The target is a RelE/ParE family toxin from a type II toxin-antitoxin system of Photorhabdus. Its binding site spans a strand near the start of the chain and the helices that follow.

Target sequence: MSSVIVTPAATRDINRLIDFLYQRDTVAAKSALSIISKHIQALESNVLSGRPTEIYPLFELIIPFGGTGYILLYRELPGSNTRYILAIRHQREINYKH

Starting minibinder, 93 residues: MAKTEKELEKEIAKLEKELRKVFRKHGAPDSNANVNQFLLGINAIMKGRDPFYEPLEEFAEENGVDAKKFIKEAKKVAKKLAKAQEELEKAEQ

Here is the predicted structure of the unmutated complex.
Amino acid sequence: MSSVIVTPAATRDINRLIDFLYQRDTVAAKSALSIISKHIQALESNVLSGRPTEIYPLFELIIPFGGTGYILLYRELPGSNTRYILAIRHQREINYKH
Amino acid sequence: MAKTEKELEKEIAKLEKELRKVFRKHGAPDSNANVNQFLLGINAIMKGRDPFYEPLEEFAEENGVDAKKFIKEAKKVAKKLAKAQEELEKAEQ
């Protein structure tokens, strides 16, 4: 049986992302909550897995949303099948620094 | 006196158990991901954002649960839990 733990930092990230969207588009904000939550559920049930990062044991999962999306960072505990969700951020912040 | 971090942690643990009891009473899945999804919606509602009842209703419907009864009972516990978590965050700063 796999499981997840959503850290307080990740929860704060999700709330900030939803707050930002809500100020602009209520429909988008509700959809973002739903799609982020469904991806966390999929990680918990092991239906999805992220990609390893350069720093073991950190993994990233892309959450597509509209024309961009979110990147979810998690740590996977060896042998326990527990995934600790550490952070989530908007993909645009990475793609638009240039 | 203000609650300590230890007292808040105990309160949070108790409220999490109570919330999972409500989930089980109504037949809702009480995994960490499912409880977290519900709390995200409650956090928005506590900010006065009533359109976020729709995601909570969606969650209930997807799990074959009577949304009106479930949300009414779960919200009472979830609001206390969300407030305690916010207080702990402030105490840790």

All structures and binding changes here are computed predictions, not observations. Substitutions are always in the binder, and each mutant is built on and compared with the reference, the best design so far.

## Positions 33 and 49

Binder A33 nestles against target I40, Q41 and E44, and loop residue R49 touches target Y22 and salt-bridges to D19. If A33→G and R49→Q were made, would predicted binding suffer?

Yes, badly, and no reliable complex emerges. Losing a packing methyl group, a charge pair, or both could explain it.

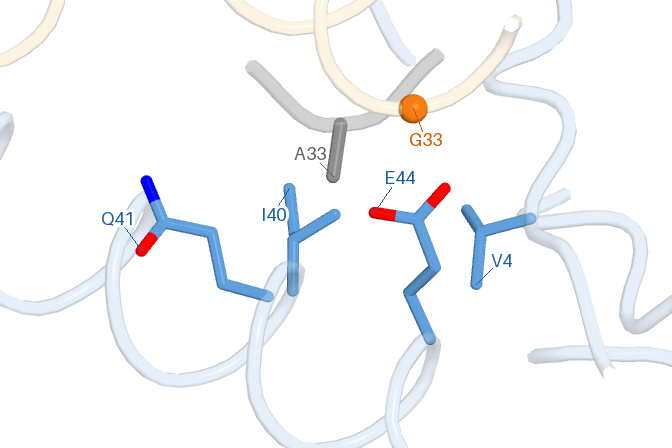
A33→G near target I40, Q41 and E44, with the old side chain gray, the new residue orange and target residues blue. Only one of the repeated predictions is pictured each time, with dashes for its possible hydrogen bonds; a bond that most other predictions lack is treated as absent in the text.

## Positions 40 and 43

In binder helix 2, L40 packs against target I14 and L33, while N43 grazes target N15. Assume L40→V and N43→T are introduced. Is binding predicted to drop?

Yes, steeply. V40 keeps both partners and T43 rests on N15, so the contacts offer little explanation. Two β-branched residues may suit this helix poorly.

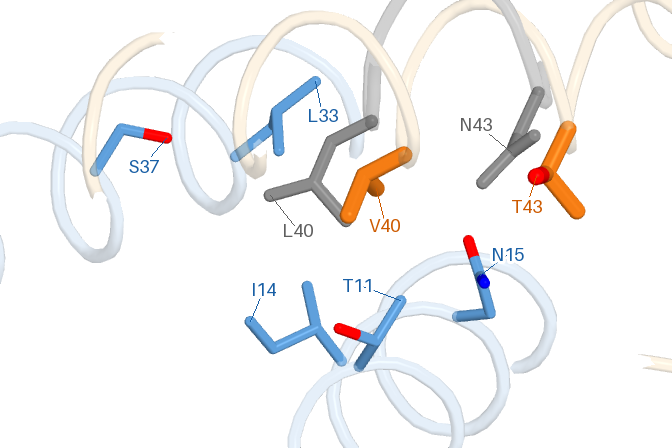
L40→V and N43→T with target I14, N15 and L33.

## Positions 33 and 34

Binder A33 lies against target I40, Q41 and E44, and its neighbor N34 brushes the last two. Could you check whether A33→Q with N34→Q gives the target a stronger partner?

No, a much weaker one is predicted, with its placement uncertain. Glutamine may be too long for alanine's spot, though N34→Q could contribute.

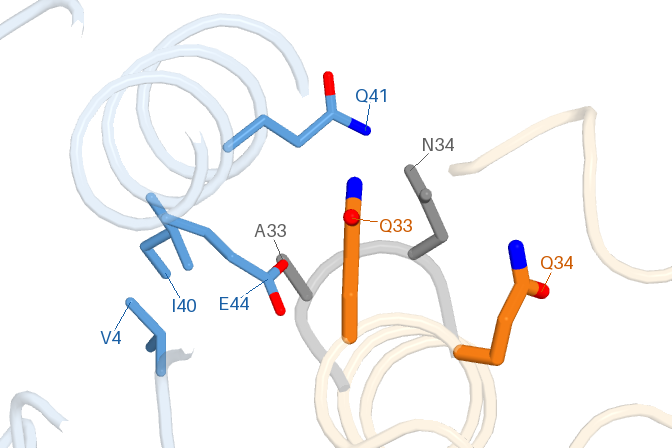
A33→Q and N34→Q beside target I40, Q41 and E44.

## Positions 36 and 49

Binder N36 rests on V6 of the target's strand, and R49 pairs with target D19. Would the N36→D, R49→K mutant be preferred over the reference?

No, the reference is expected to bind far better, and the mutant finds no convincing pose. Lysine preserves the charge at 49, but aspartate puts a new one beside a hydrophobic valine, a possible cost.

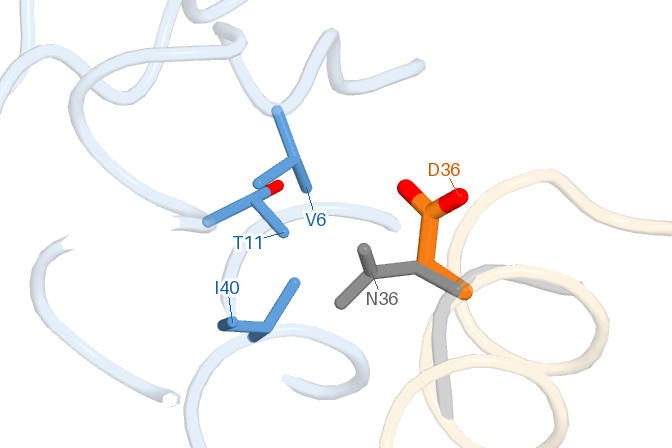
N36→D near target V6, T11 and I40, overlaid on the earlier design's pose.

## Positions 55 and 89

P55 in binder helix 3 leans on target K30, and E89 in helix 4 salt-bridges to target R12. What happens to binding with P55→K and E89→D?

It likely falls sharply, and the docking becomes doubtful. The new lysine may repel K30, and the shorter aspartate may not reach R12.

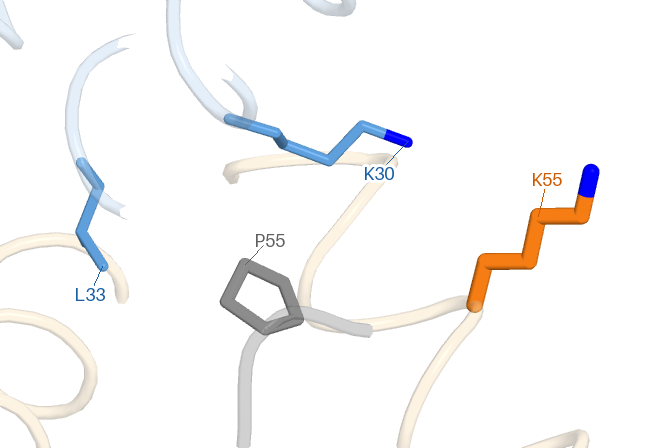
P55→K near target K30 and L33, overlaid on the earlier design's pose.

## Positions 36 and 54

Binder N36 touches target V6, and E54 in helix 3 forms a salt bridge with target K30. If N36→M and E54→D were made, would predicted binding suffer?

Yes, severely, leaving no trustworthy arrangement to inspect. Methionine might crowd the strand, or aspartate might weaken helix 3.

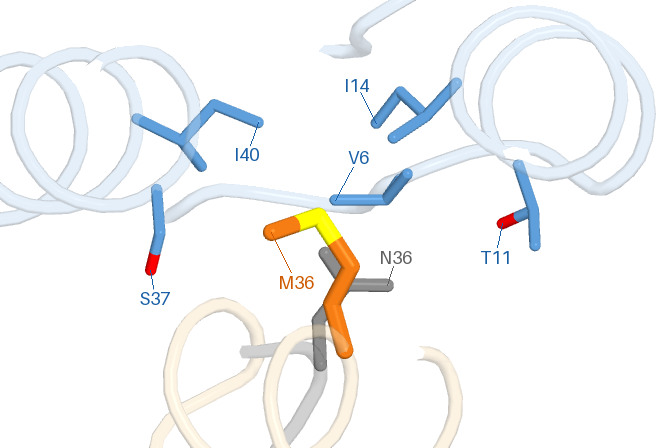
N36→M among target V6, T11, I14 and I40.

## Positions 62 and 89

Binder E62 and E89 form salt bridges with target K38 and R12, respectively. Assume E62→R and E89→D are introduced. Is binding predicted to drop?

Yes, a long way, with no clear binding mode. Arginine plausibly turns attraction to K38 into repulsion, but E89→D has also appeared in another poor mutant.

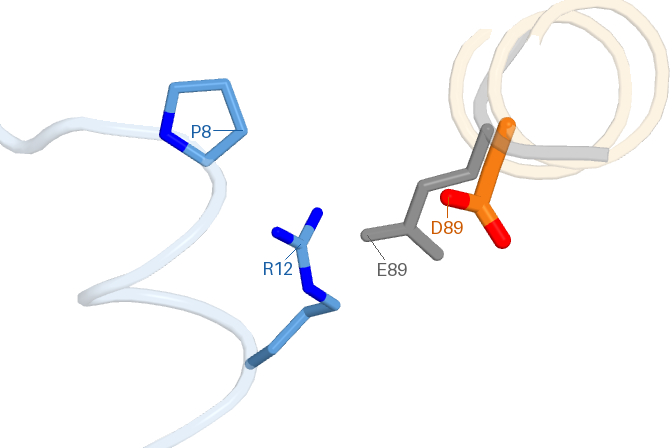
E89→D near target P8 and R12, overlaid on the earlier design's pose.

## Positions 34 and 89

Binder N34 only skims target Q41 and E44, while E89 pairs with target R12. Does N34→L with E89→Q give the target a stronger partner?

No, a far weaker one is expected, and its position is unresolved. Leucine may fit poorly among polar neighbors, and glutamine cannot form the salt bridge. Their effects cannot be separated.

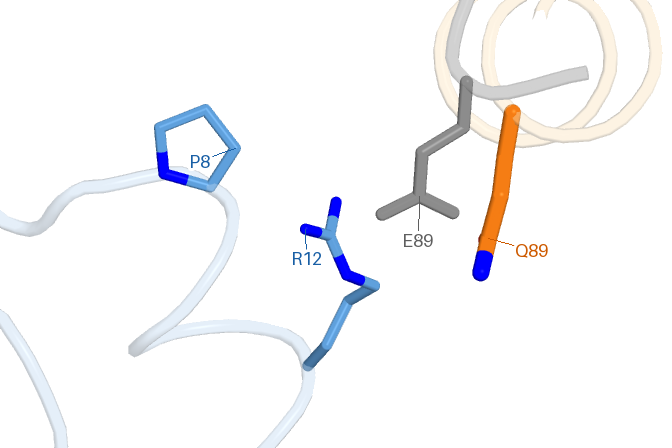
E89→Q beside target P8 and R12.

## Positions 49 and 51

Binder R49 contacts target D19 and Y22, and P51 in helix 3 packs against target T26 and K30. Would the R49→Y, P51→E mutant be preferred over the reference?

Yes, it is predicted to bind better and becomes the reference. Y49 hydrogen-bonds to D19 and packs against Y22, while E51 hydrogen-bonds to Y22 and touches K30. Gripping Y22 with both residues may outweigh the lost salt bridge.

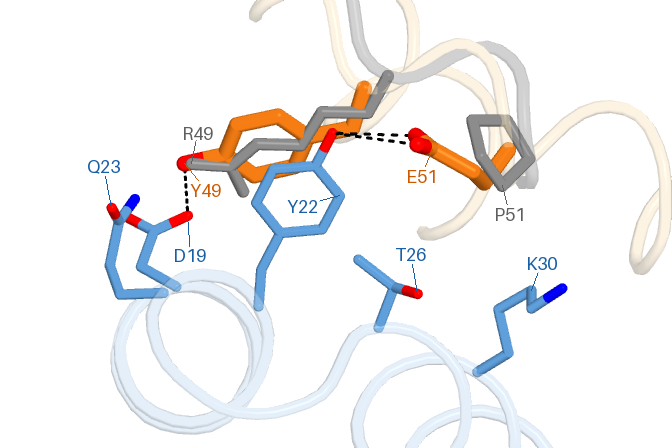
R49→Y and P51→E with target D19, Y22, T26 and K30.

## Positions 41 and 47

In binder helix 2, G41 just reaches target L33, and K47 salt-bridges to target D19. What happens to binding with G41→L and K47→T?

It likely drops a great deal. L41 packs against L33, but T47 makes no lasting contact. With R49 already replaced, losing the remaining salt bridge to D19 may be costly, though leucine's bulk could matter too.

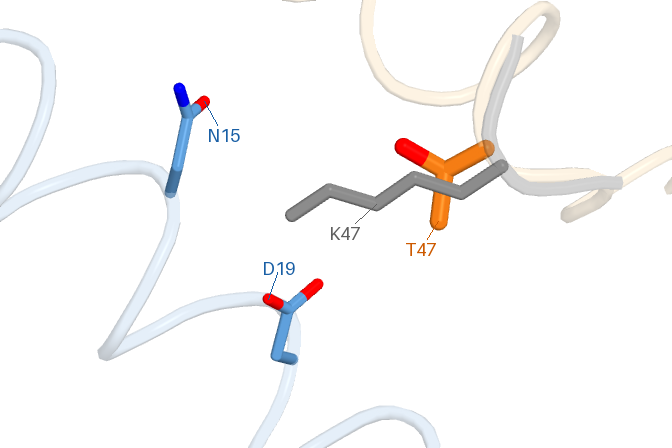
K47→T near target N15 and D19.

## Positions 51 and 62

Binder E51 contacts target Y22 and K30, while E62 now only grazes target K38. If E51→R and E62→R were made, would predicted binding suffer?

Yes, greatly, and the complex cannot be placed with confidence. Both substitutions put positive charge near target lysines, making repulsion a reasonable suspect.

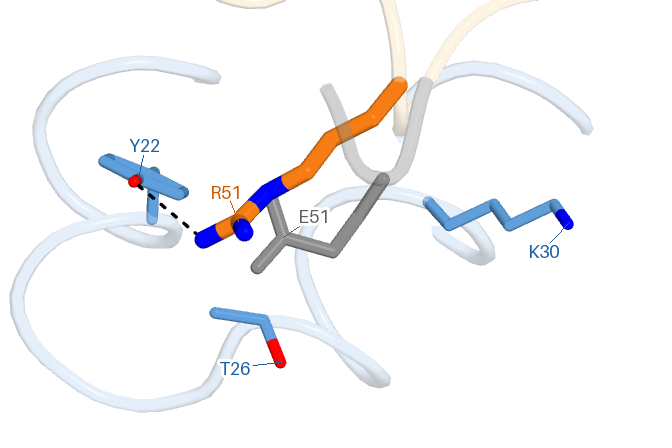
E51→R near target Y22, T26 and K30.

## Positions 37 and 52

Q37 in binder helix 2 touches target S37 and hydrogen-bonds to Q41. F52 in helix 3 sits among target I18, Y22, A29, K30 and L33. Assume Q37→T and F52→M are introduced. Is binding predicted to drop?

No, it is predicted to stay about level, and the reference stands. T37 keeps both contacts. M52 loses I18 and Y22, but added packing by binder E54 and P55 may compensate.

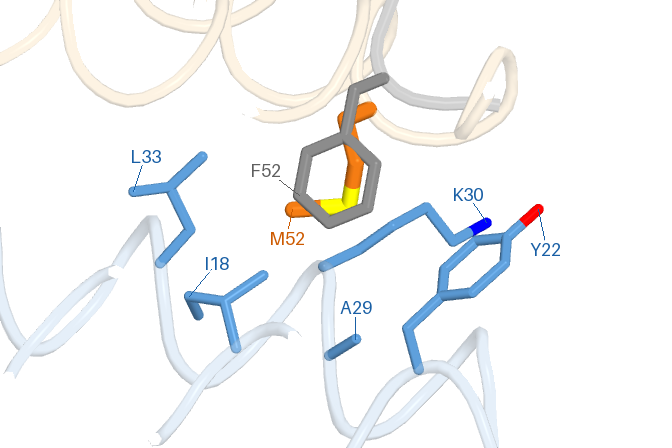
F52→M among target I18, Y22, A29, K30 and L33.

## Positions 37 and 54

Binder Q37 meets target S37 and Q41, and E54 pairs with target K30. Could you check whether Q37→K with E54→S gives the target a stronger partner?

No, a much weaker one is predicted, without a dependable pose. Serine gives up the salt bridge, and lysine adds positive charge near an already lysine-bearing helix. Either could hurt.

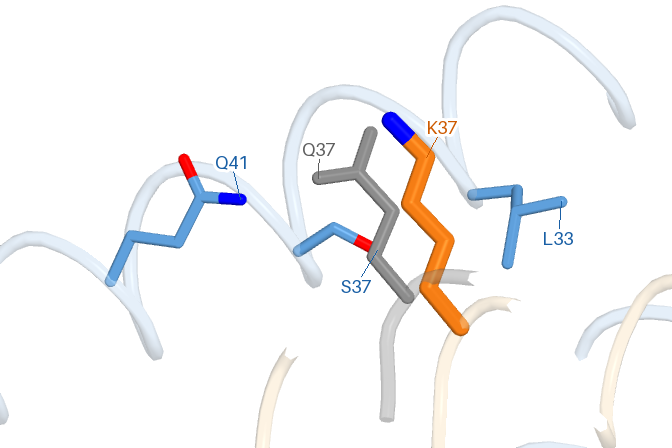
Q37→K near target L33, S37 and Q41.

## Positions 37 and 89

Binder Q37 contacts target S37 and Q41, while E89 touches target P8 and salt-bridges to R12. Would the Q37→Y, E89→Y mutant be preferred over the reference?

No, predicted binding is about equal, so the reference stays. Y37 packs against L33 and S37, and Y89 against R12. Aromatic packing may offset the lost polar bonds, so the R12 salt bridge appears replaceable.

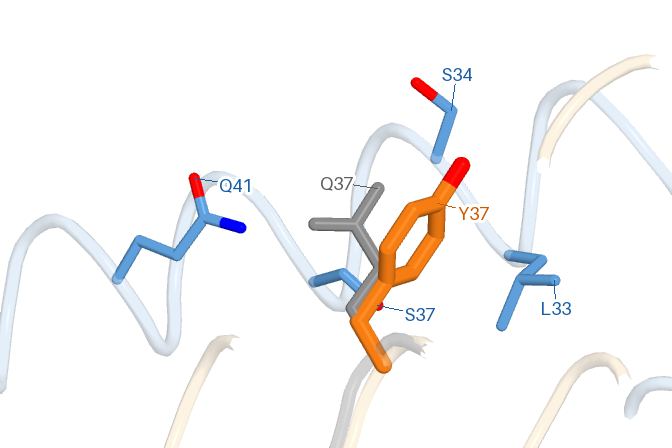
Q37→Y beside target L33, S37 and Q41.

## Positions 31 and 55

Binder loop residue S31 hydrogen-bonds to target E44, and P55 rests on target K30. What happens to binding with S31→H and P55→V?

It likely goes up, and this mutant becomes the reference. H31 keeps the hydrogen bond and adds packing against E44, V55 still touches K30, and binder N32 gains a hydrogen bond to target S3. The extra contacts may help, as may removing a proline from helix 3.

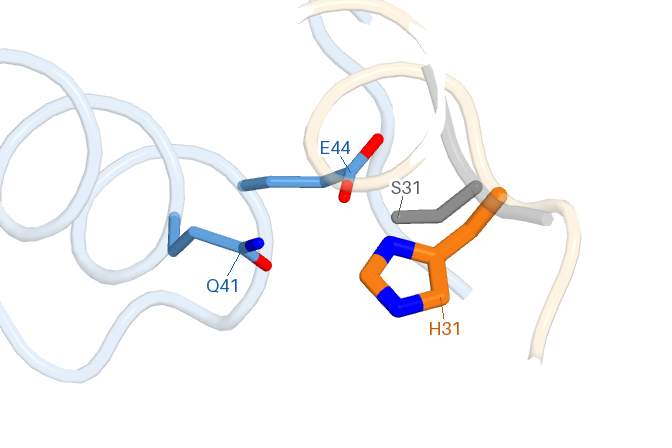
S31→H beside target Q41 and E44.

## Positions 37 and 41

Binder Q37 contacts target S37 and Q41, and G41 brushes target L33. If Q37→H and G41→A were made, would predicted binding suffer?

No, it would hold roughly steady, leaving the reference unchanged. H37 still touches S37, and A41 only brushes L33. Binder positions 34 and 37 both lose hydrogen bonds to target Q41, suggesting these matter little.

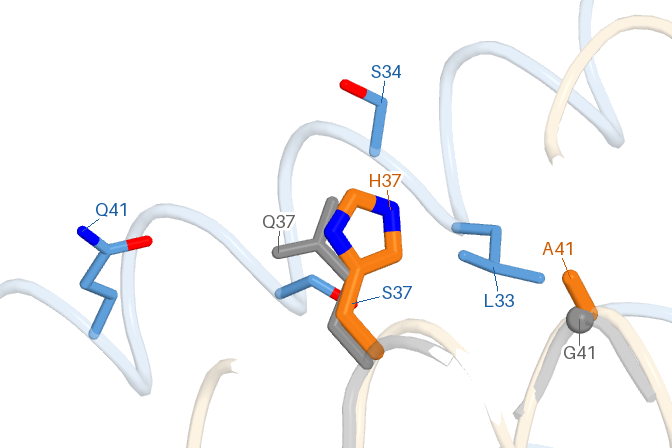
Q37→H and G41→A with target L33, S37 and Q41.

## Positions 32 and 51

N32 in binder helix 2 hydrogen-bonds to target S3, the V4 backbone and, through its own backbone, E44. Binder E51 hydrogen-bonds to target Y22. Assume N32→H and E51→Q are introduced. Is binding predicted to drop?

Yes, though less steeply than in the earlier losses. H32 packs against V4 and I5 without those hydrogen bonds, and Q51 shifts from Y22 to T26. The new contacts probably fail to repay the lost ones.

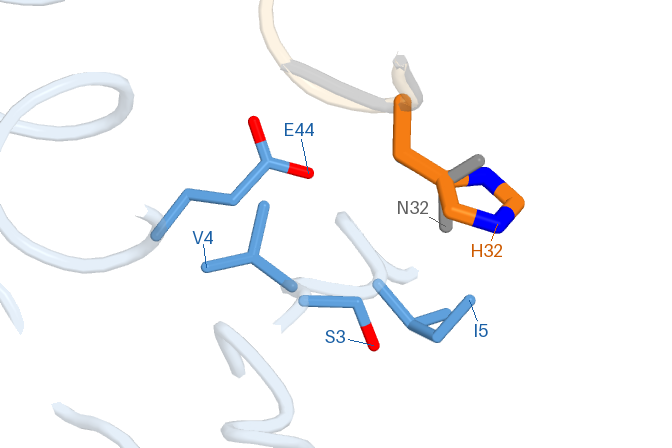
N32→H with target S3, V4, I5 and E44.

## Positions 33 and 54

Binder A33 packs against target I40, Q41 and E44, with a backbone hydrogen bond to E44, and E54 pairs with target K30. Does A33→Y with E54→D give the target a stronger partner?

No, a far weaker one is predicted. D54 retains the salt bridge and Y33 the packing, but the backbone bond disappears, as do binder H31's hold on E44 and N32's bond to S3. The large ring may push this end of the binder out of position.

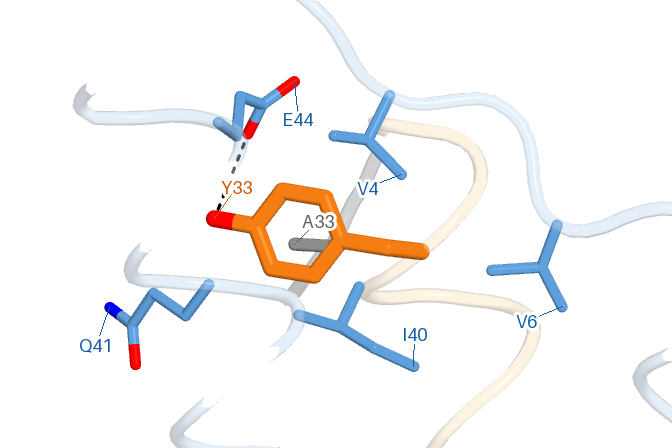
A33→Y among target V4, I40, Q41 and E44.

## What the target wants

The best design carries S31→H, R49→Y, P51→E and P55→V. It is predicted to bind far better than the start, with a confidently modelled interface.

Final sequence: MAKTEKELEKEIAKLEKELRKVFRKHGAPDHNANVNQFLLGINAIMKGYDEFYEVLEEFAEENGVDAKKFIKEAKKVAKKLAKAQEELEKAEQ

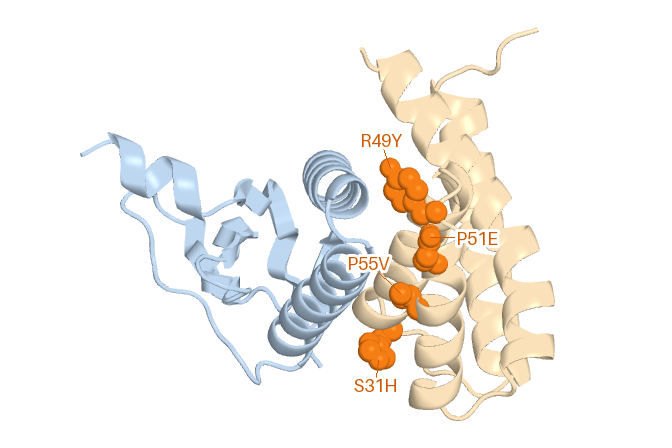
The final complex, with the target pale blue, the binder pale orange and side chains that differ from the start as orange spheres.

Because substitutions come in pairs, preferences at single positions remain inferences. Near the target's strand and E44, the predictions favor histidine at binder position 31, hydrogen-bonding asparagine at 32, small alanine at 33 and asparagine at 36. In the middle, they favor hydrophobic side chains against target I14, I18 and L33: leucine at 40, and phenylalanine or perhaps methionine at 52.

Around target D19, Y22 and K30, the favored binder residues are lysine at 47, tyrosine at 49, glutamate at 51 and 54, and valine at 55. Binder position 37 accepts several neutral side chains, and 89 can meet target R12 with glutamate or tyrosine.

The predictions argue against resizing binder A33, shortening L40, K47 or the glutamates at 54 and 89, and placing positive charge near target K30 and K38.